Substitutions in a minibinder against a DUF2726 protein

The target is a DUF2726 domain-containing protein from Pseudomonadota.

Target sequence: MSRIRFETQPLLNKSEFQVLVIIAKVARDLNAGFRVMAQTSLGEILRPKPGIWETGDDDLAYRSINSKRADFVIVDRLGIAALVVEYQGHGHYQGNAALRDAVKREALTSAGVTMLEVPARYNWDGVAGEAKRILLRHGDRTDGMVRISEKR

Starting binder sequence: SRRPAIDIFVAFLRSRNPEARREAVEILERFARYASPDQKKVVWRIIKYIRNGDDPLKILANLDALWNGSDEEQRRIFDRMLKEMAKIGKRLS

Folding the sequences together gives this model.
């Protein structure tokens, strides 16, 4: 009797894992409730605004956006995406990479989420500094976003 | 490189220049000659969005879906199409 079996595989290659180490340390050192997730579908952190997308006609395009994955997502204490980090490895500039990245960039921009693009050759301190600056700015922005109605 | 071409294309979509739209539509209509019936539906949707001045995200997502569904020969034609669109942006910017 034959069985179908599964085995583990690495989620990230060596270069991607180093980026994870950097941004996880930044999130941890800020001690403000940030959490890091890897290989996250854009459909998990974004949703279309009501009334903008035509149903049916845009199903293929909508699936294209929602099937795209972010290498890393940093969420705040409310679970809202604060930063997306994309590692731009050697194979990044092949095929439709420029178009794929433009789709991701436009989608994240429309939702107000910063996309940090990390080049294949990067400086550890540079990546950490950029991530820290973005997350601190996000914290300031979200602290002022809550509206509480006191009248009915 | 390919990155500057797509960035120029995004910028021209945001400009909403009527002449750029007409030229982009003509380029897409030429691509449609090499497209399957299902791919033609995507091309026509892209044309509709360009004519309506819709959000660049709608146009880019449909272009990405079109490229992903294309065979190797169609992808080479697609890449030439993007270069032609970038030339429109340079001329009109």
């Amino acid at each position: 009797m034959s069985r179908i079996r599964f085995e583990t595989q690495p989620l990230l290659n060596k270069s991607e894992f180093q980026v994870l180490v950097i941004i996880a340390k930044v999130a941890r050192d800020l001690n403000a409730g940030f959490r890091v997730m890897a290989q996250t579908s854009l459909g998990e952190i974004l949703r279309p605004k009501p009334g903008i997308w035509e149903t049916g006609d845009d199903d293929l395009a909508y699936r294209s956006i929602n099937s795209k994955r972010a290498d890393f997502v940093i969420v705040d204490r409310l679970g809202i995406a604060a930063l997306v980090v994309e590692y731009q490895g050697h194979g990044h500039y092949q095929g439709n990479a420029a178009l794929r990245d433009a789709v991701k960039r436009e989608a994240l921009t429309s939702a107000g989420v910063t996309m940090l693009e990390v080049p294949a050759r990067y400086n550890w301190d540079g990546v950490a500094g950029e991530a820290k600056r973005i997350l601190l700015r996000h914290g300031d922005r979200t602290d002022g976003m809550v509206r509480i109605s006191e009248k009915r | 490189s390919r990155r500057p071409a797509i960035d120029i294309f995004v910028a021209f979509l945001r400009s909403r220049n009527p002449e750029a739209r007409r030229e982009a539509v003509e380029i897409l209509e030429r691509f449609a000659r090499y497209a399957s019936p299902d791919q033609k539906k995507v091309v026509w949707r892209i044309i509709k969005y360009i004519r309506n001045g819709d959000d660049p995200l709608k146009i880019l997502a449909n272009l990405d879906a079109l490229w992903n569904g294309s065979d190797e020969e169609q992808r080479r034609i697609f890449d030439r199409m993007l270069k032609e669109m970038a030339k429109i942006g340079k001329r009109l910017s």

Every structure and outcome here is a computed prediction, and none has been measured.

We begin with three binder substitutions: D to L at position 7, and L to F at positions 60 and 63. D7, in helix 1, grazes target R105, while in helix 4, L60 rests on target A102 and E106, and L63 on target L99. The design ranks far worse, with no reliable bound structure. The rings may be too bulky, but we cannot separate the three changes.

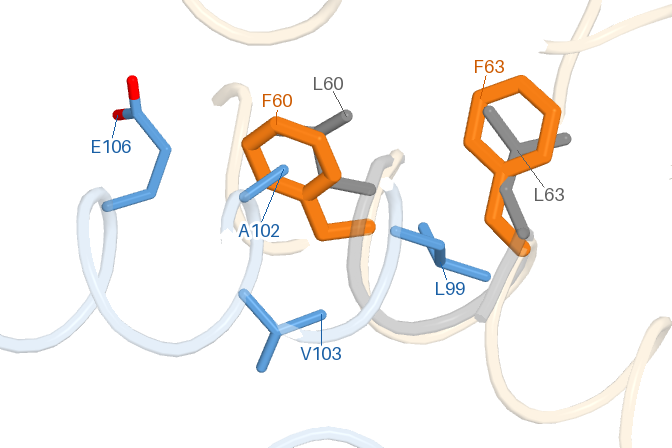
L to F at positions 60 and 63 near target L99, A102, V103 and E106, with old side chains gray, new ones orange and target residues blue. Each close-up shows one of several predicted models, with close polar atoms joined by dashes; the text counts only contacts that most of the models share.

Next, in helix 4, come A to M at position 61 and D to V at position 64. Binder A61 touches target A61 and I65; D64 hydrogen-bonds to target S64, forms a salt bridge with K68 and touches L99. Predicted affinity decreases. Methionine reaches target W53, L60, A61 and S64, but valine keeps only L99, so the lost polar bonds may be the cost.

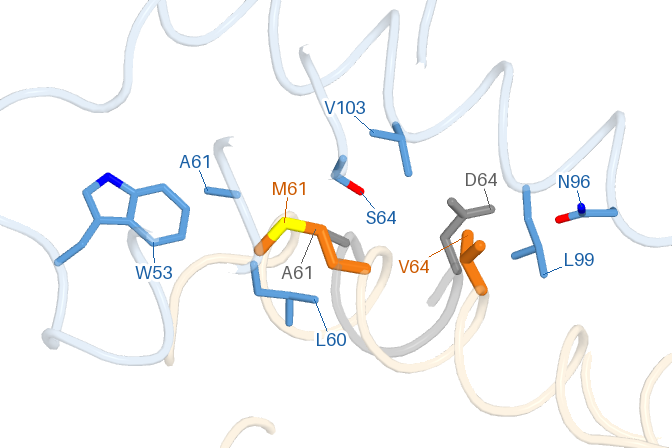
A to M at position 61 and D to V at position 64, with target W53, L60, S64 and L99.

Now we take A to M at position 61 alone, again replacing the alanine beside target A61 and I65. This ranks higher and becomes the running best. Methionine again spreads over target W53, L60, A61 and S64, probably covering greasy surface that alanine leaves open. That points to valine as the previous step's liability.

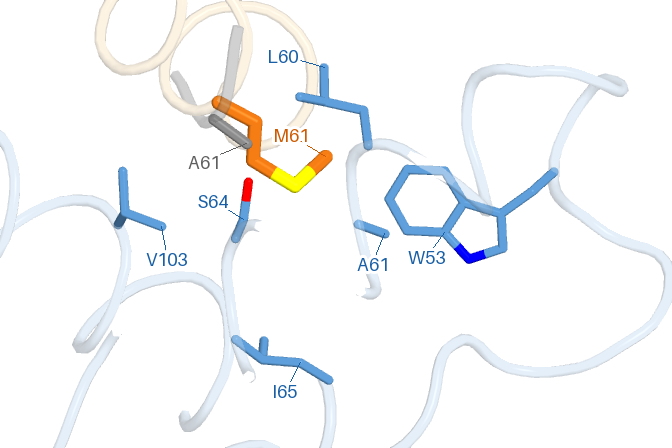
A to M at position 61, with target W53, L60, A61 and S64.

This step combines R to K at position 14 with L to Y at positions 60 and 63. R14, in helix 1, pairs with target E106, and the leucines lie against target A102, E106 and L99. The design ranks much lower, and no dependable pose emerges. Lysine preserves the charge, so suspicion falls on the large rings, though nothing here isolates them.

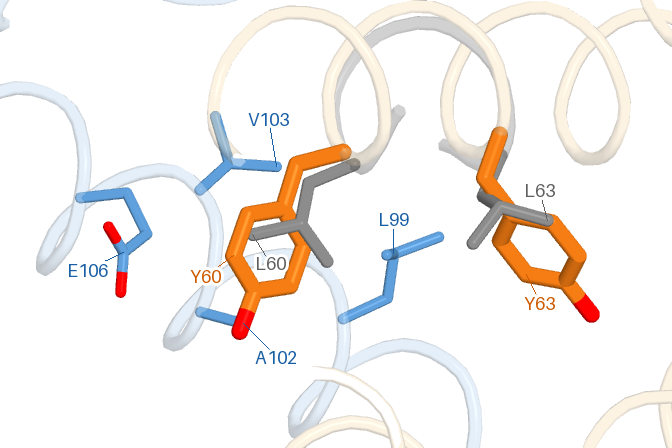
L to Y at positions 60 and 63, with target L99, A102, V103 and E106.

Farther along helix 4, we have W to S at position 67, where tryptophan leans on target N96. Predicted affinity decreases. Serine hydrogen-bonds to N96, but an exposed bond competes with water and probably cannot replace the ring's broad contact.

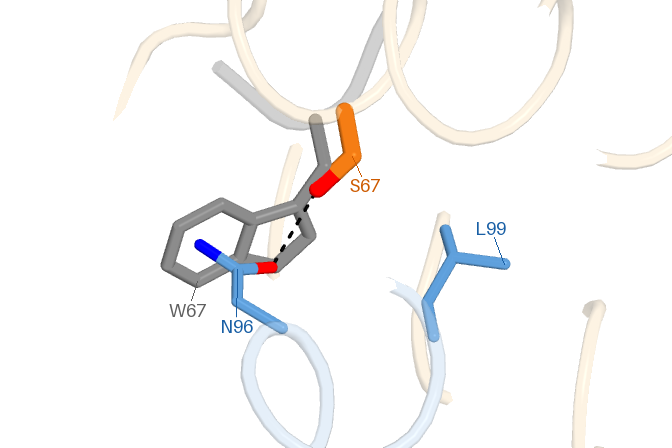
W to S at position 67, with target N96 and L99.

Then come M to I at position 61 and D to N at position 79. M61 covers target W53, L60, A61 and S64; D79, in helix 5, has no lasting target contact. The pair ranks better and is carried forward. Isoleucine keeps those contacts except W53, and asparagine brushes target G95 and N96. Binder D64 regains its bond to target S64, and binder A65 meets target L60, suggesting that helix 4 sits more closely.

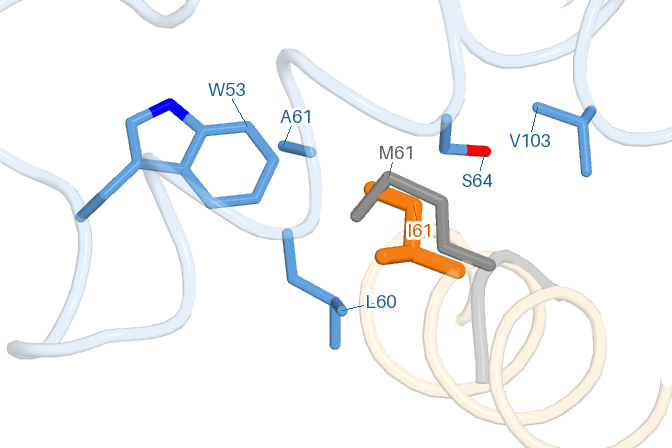
M to I at position 61, with target W53, L60, A61 and S64.

With N79 in place, we try I to M at position 61, where isoleucine touches target L60, A61 and S64. The design ranks lower. Methionine recovers target W53, but binder D64 loses target S64 and binder A65 loses target L60. So isoleucine itself matters, perhaps because its compact shape lets its neighbours settle.

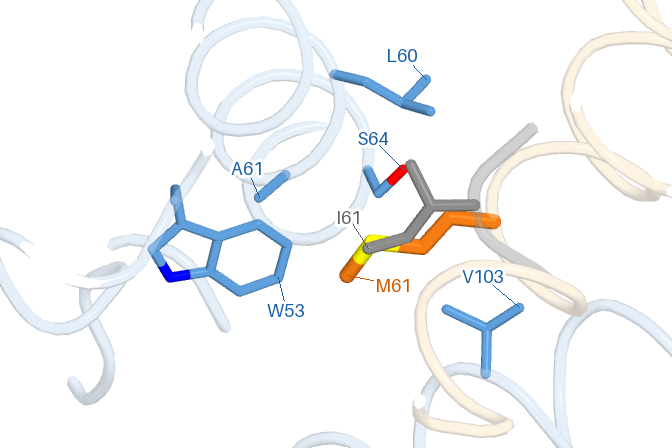
I to M at position 61, with target W53, L60, A61 and S64.

Still in helix 4, we make L to Y at position 57. Leucine nestles among target W53, E106 and A107. Predicted affinity decreases sharply. Tyrosine keeps those contacts and adds a hydrogen bond to the backbone of target A61, while binder V10 leaves target E106. The contacts hardly explain so large a drop; crowding is one possibility.

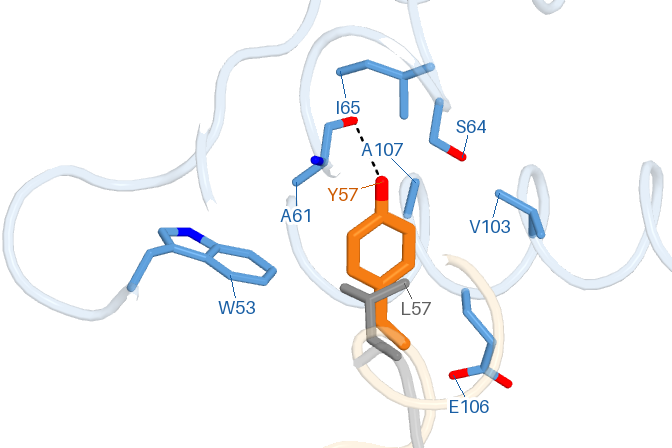
L to Y at position 57, with target W53, A61, E106 and A107.

In helix 1, we take I to V at position 6, which touches target A98. The ranking is essentially unchanged, and isoleucine stays. Valine meets target A98, L99 and A102, so either branched side chain seems to serve.

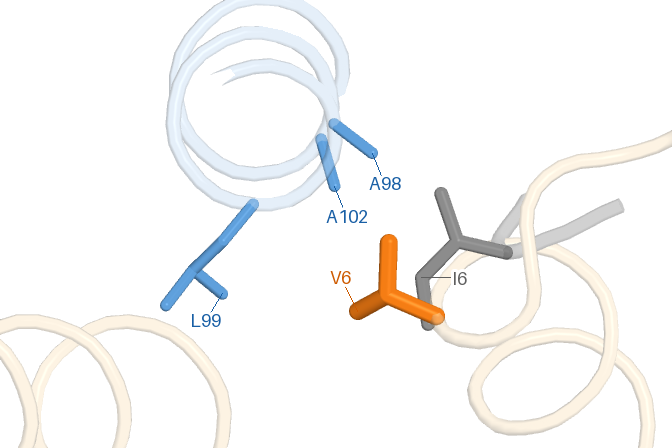
I to V at position 6, with target A98, L99 and A102.

The next step is N to I at position 79, where asparagine skims target G95 and N96. Predicted affinity holds steady, and we keep asparagine. Isoleucine rests against G95, suggesting an edge position that accepts polar or greasy groups.

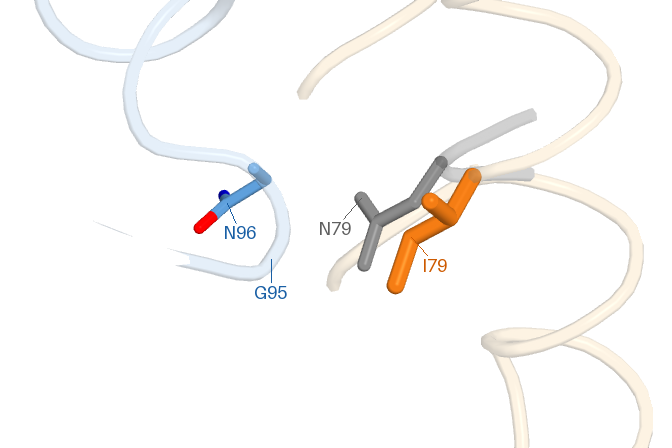
N to I at position 79, with target G95 and N96.

Now we combine P to N at position 4, Y to F at position 49 and A to K at position 65. P4, in the opening loop, touches target R105; Y49, in helix 3, hydrogen-bonds to target D57; A65 touches target L60. The design ranks about the same and is set aside. Asparagine bonds to the backbone of target A98, phenylalanine only grazes D57, and lysine still contacts L60. Gains and losses may cancel.

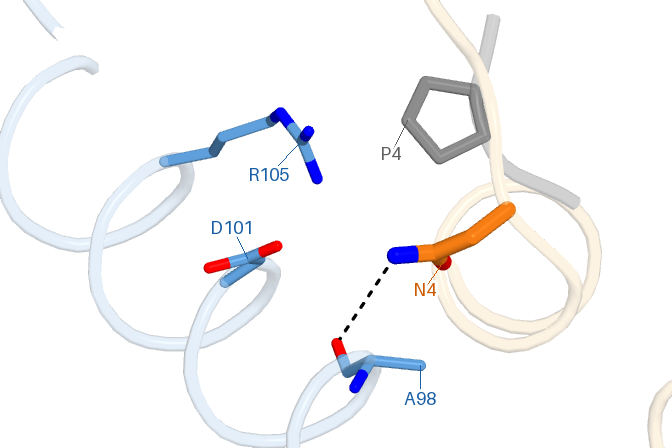
P to N at position 4, with target A98, D101 and R105.

Here is L to F at position 60 by itself. The leucine sits against target A102, V103 and E106. It ranks far worse. Phenylalanine touches target L99, A102 and E106 but loses V103, so the ring probably fits this spot poorly. That could also help explain the earlier results with aromatics here.

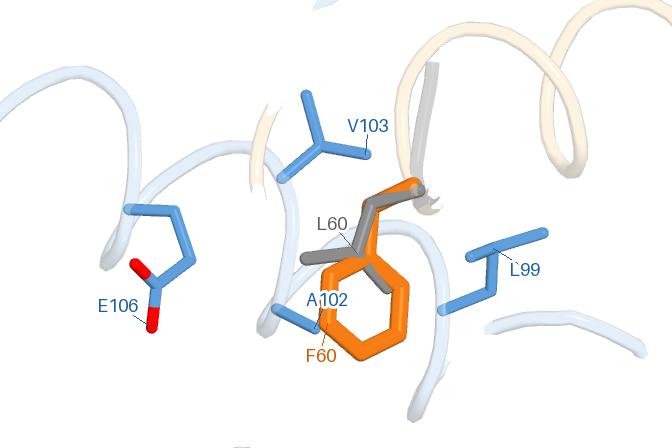
L to F at position 60, with target L99, A102, V103 and E106.

This step joins R to K at position 14, D to I at position 64 and W to N at position 67. R14 pairs with target E106, D64 with target S64 and K68, and W67 lies on target N96. Predicted affinity decreases steeply. Lysine keeps its salt bridge and asparagine bonds to N96, while isoleucine trades the polar bonds for target L99, R100 and V103. Removing the acid and the ring echoes earlier losses, though the blame cannot be divided.

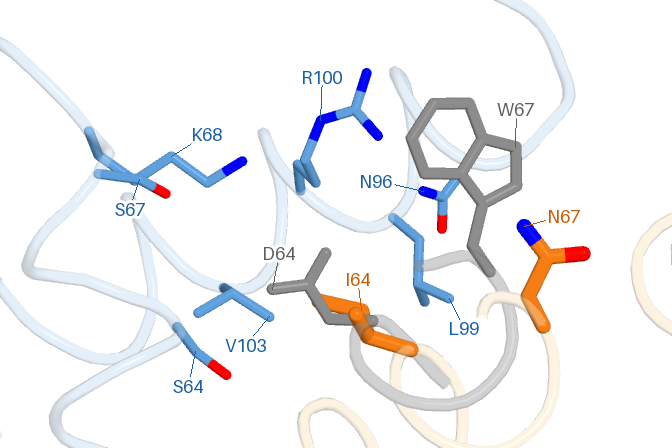
D to I at position 64 and W to N at position 67, with target S64, K68, N96 and V103.

Next are A to G at position 5, in helix 1, R to K at position 16, in a loop, and R to K at position 45, in helix 3. None of the old residues holds a steady target contact. Predicted affinity increases, giving a new running best. G5 and K16 still make no stable contact, but K45 forms a salt bridge with target D57, which binder Y49, I61 and N62 also engage anew. That cluster is a plausible cause, although K45 is never tested alone.

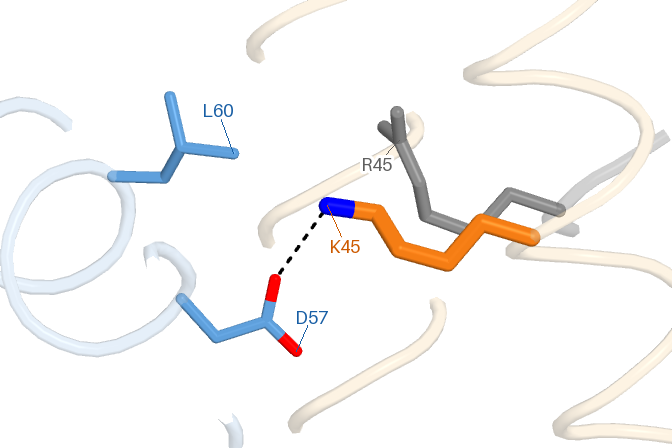
R to K at position 45, with target D57 and L60.

We return to helix 4 for L to E at position 57, the leucine among target W53, E106 and A107. This ranks much lower. Glutamate hydrogen-bonds to target S110 but loses W53 and A107, and puts a negative charge beside E106. Together with the tyrosine result, this suggests a site suited to a medium-sized, nonpolar side chain.

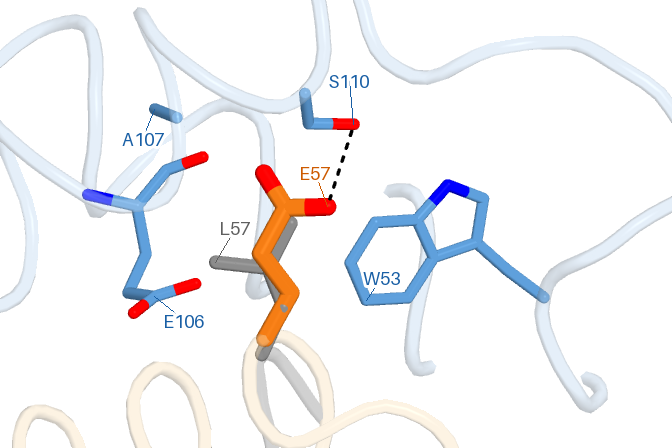
L to E at position 57, with target W53, E106, A107 and S110.

Now comes D to E at position 64, where aspartate bonds to target S64 and K68. The ranking barely moves, so aspartate remains. Glutamate keeps both bonds and adds a salt bridge to target R100. The acid group seems to matter more than its reach.

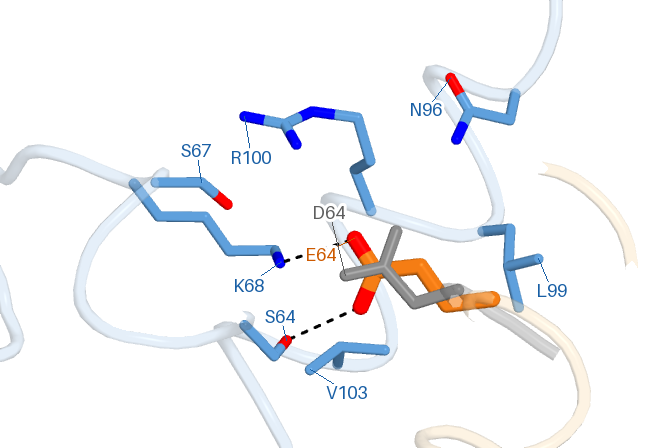
D to E at position 64, with target S64, K68 and R100.

We then combine L to A at position 60, D to N at position 64 and F to L at position 78. L60 touches target A102, V103 and E106, D64 bonds to target S64 and K68, and F78, in helix 5, covers target L99. The design ranks far lower, and the binder shifts. Alanine retains only V103, asparagine hydrogen-bonds to K68 and touches V103, and L78 loses steady contact. Reduced packing and lost charge may both contribute.

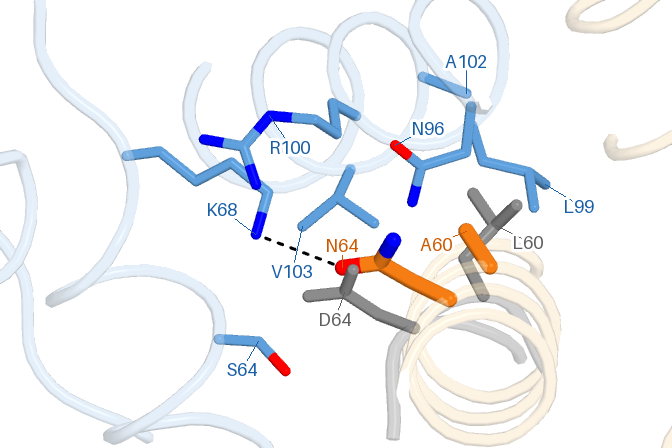
D to N at position 64 and L to A at position 60, with target S64, K68, A102 and V103.

Another step brings D to E at position 7, I to E at position 61 and D to A at position 64. D7 pairs with target R105, I61 spans target W53, D57, L60, A61 and S64, and D64 bonds to target S64 and K68. Predicted affinity decreases greatly. E7 keeps the salt bridge, E61 bonds to S64 but loses target D57 and A61, and A64 touches only target L99. A charge on greasy surface and the lost K68 pairing are likely, but unseparated, causes.

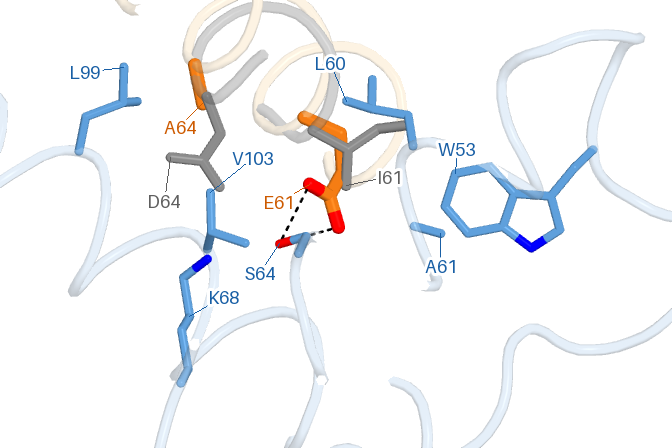
I to E at position 61 and D to A at position 64, with target W53, L60, S64 and K68.

The best design overall carries G5, K16, K45, I61 and N79. It ranks far better than the start, and its interface is predicted with confidence.

Final binder sequence: SRRPGIDIFVAFLRSKNPEARREAVEILERFARYASPDQKKVVWKIIKYIRNGDDPLKILINLDALWNGSDEEQRRIFNRMLKEMAKIGKRLS

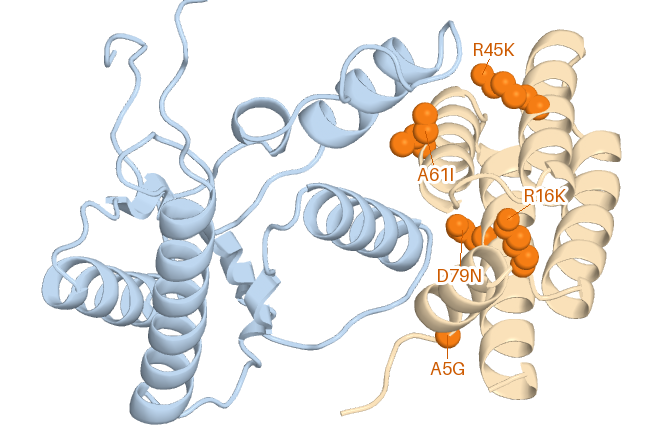
The final complex, with the target pale blue, the binder pale orange and side chains that differ from the start as orange spheres.

So what does this target want? The predictions favor an interface built on binder helix 4, with leucine at 57 against target W53 and A107, and leucine at 60 against target A102 and V103. At 61 they prefer isoleucine to methionine, and methionine to alanine. They favor either acid at 64, facing target S64 and K68, and tryptophan over serine at 67.

Around that core, the favored design covers target L99 with L63 and F78, and pairs binder D7, R14 and K45 with target R105, E106 and D57, respectively, though none of these is tested singly. Binder positions 6 and 79 allow some latitude. The predictions argue against aromatic rings at 57 or 60, an acid at 57 and probably at 61, and giving up the negative charge at 64.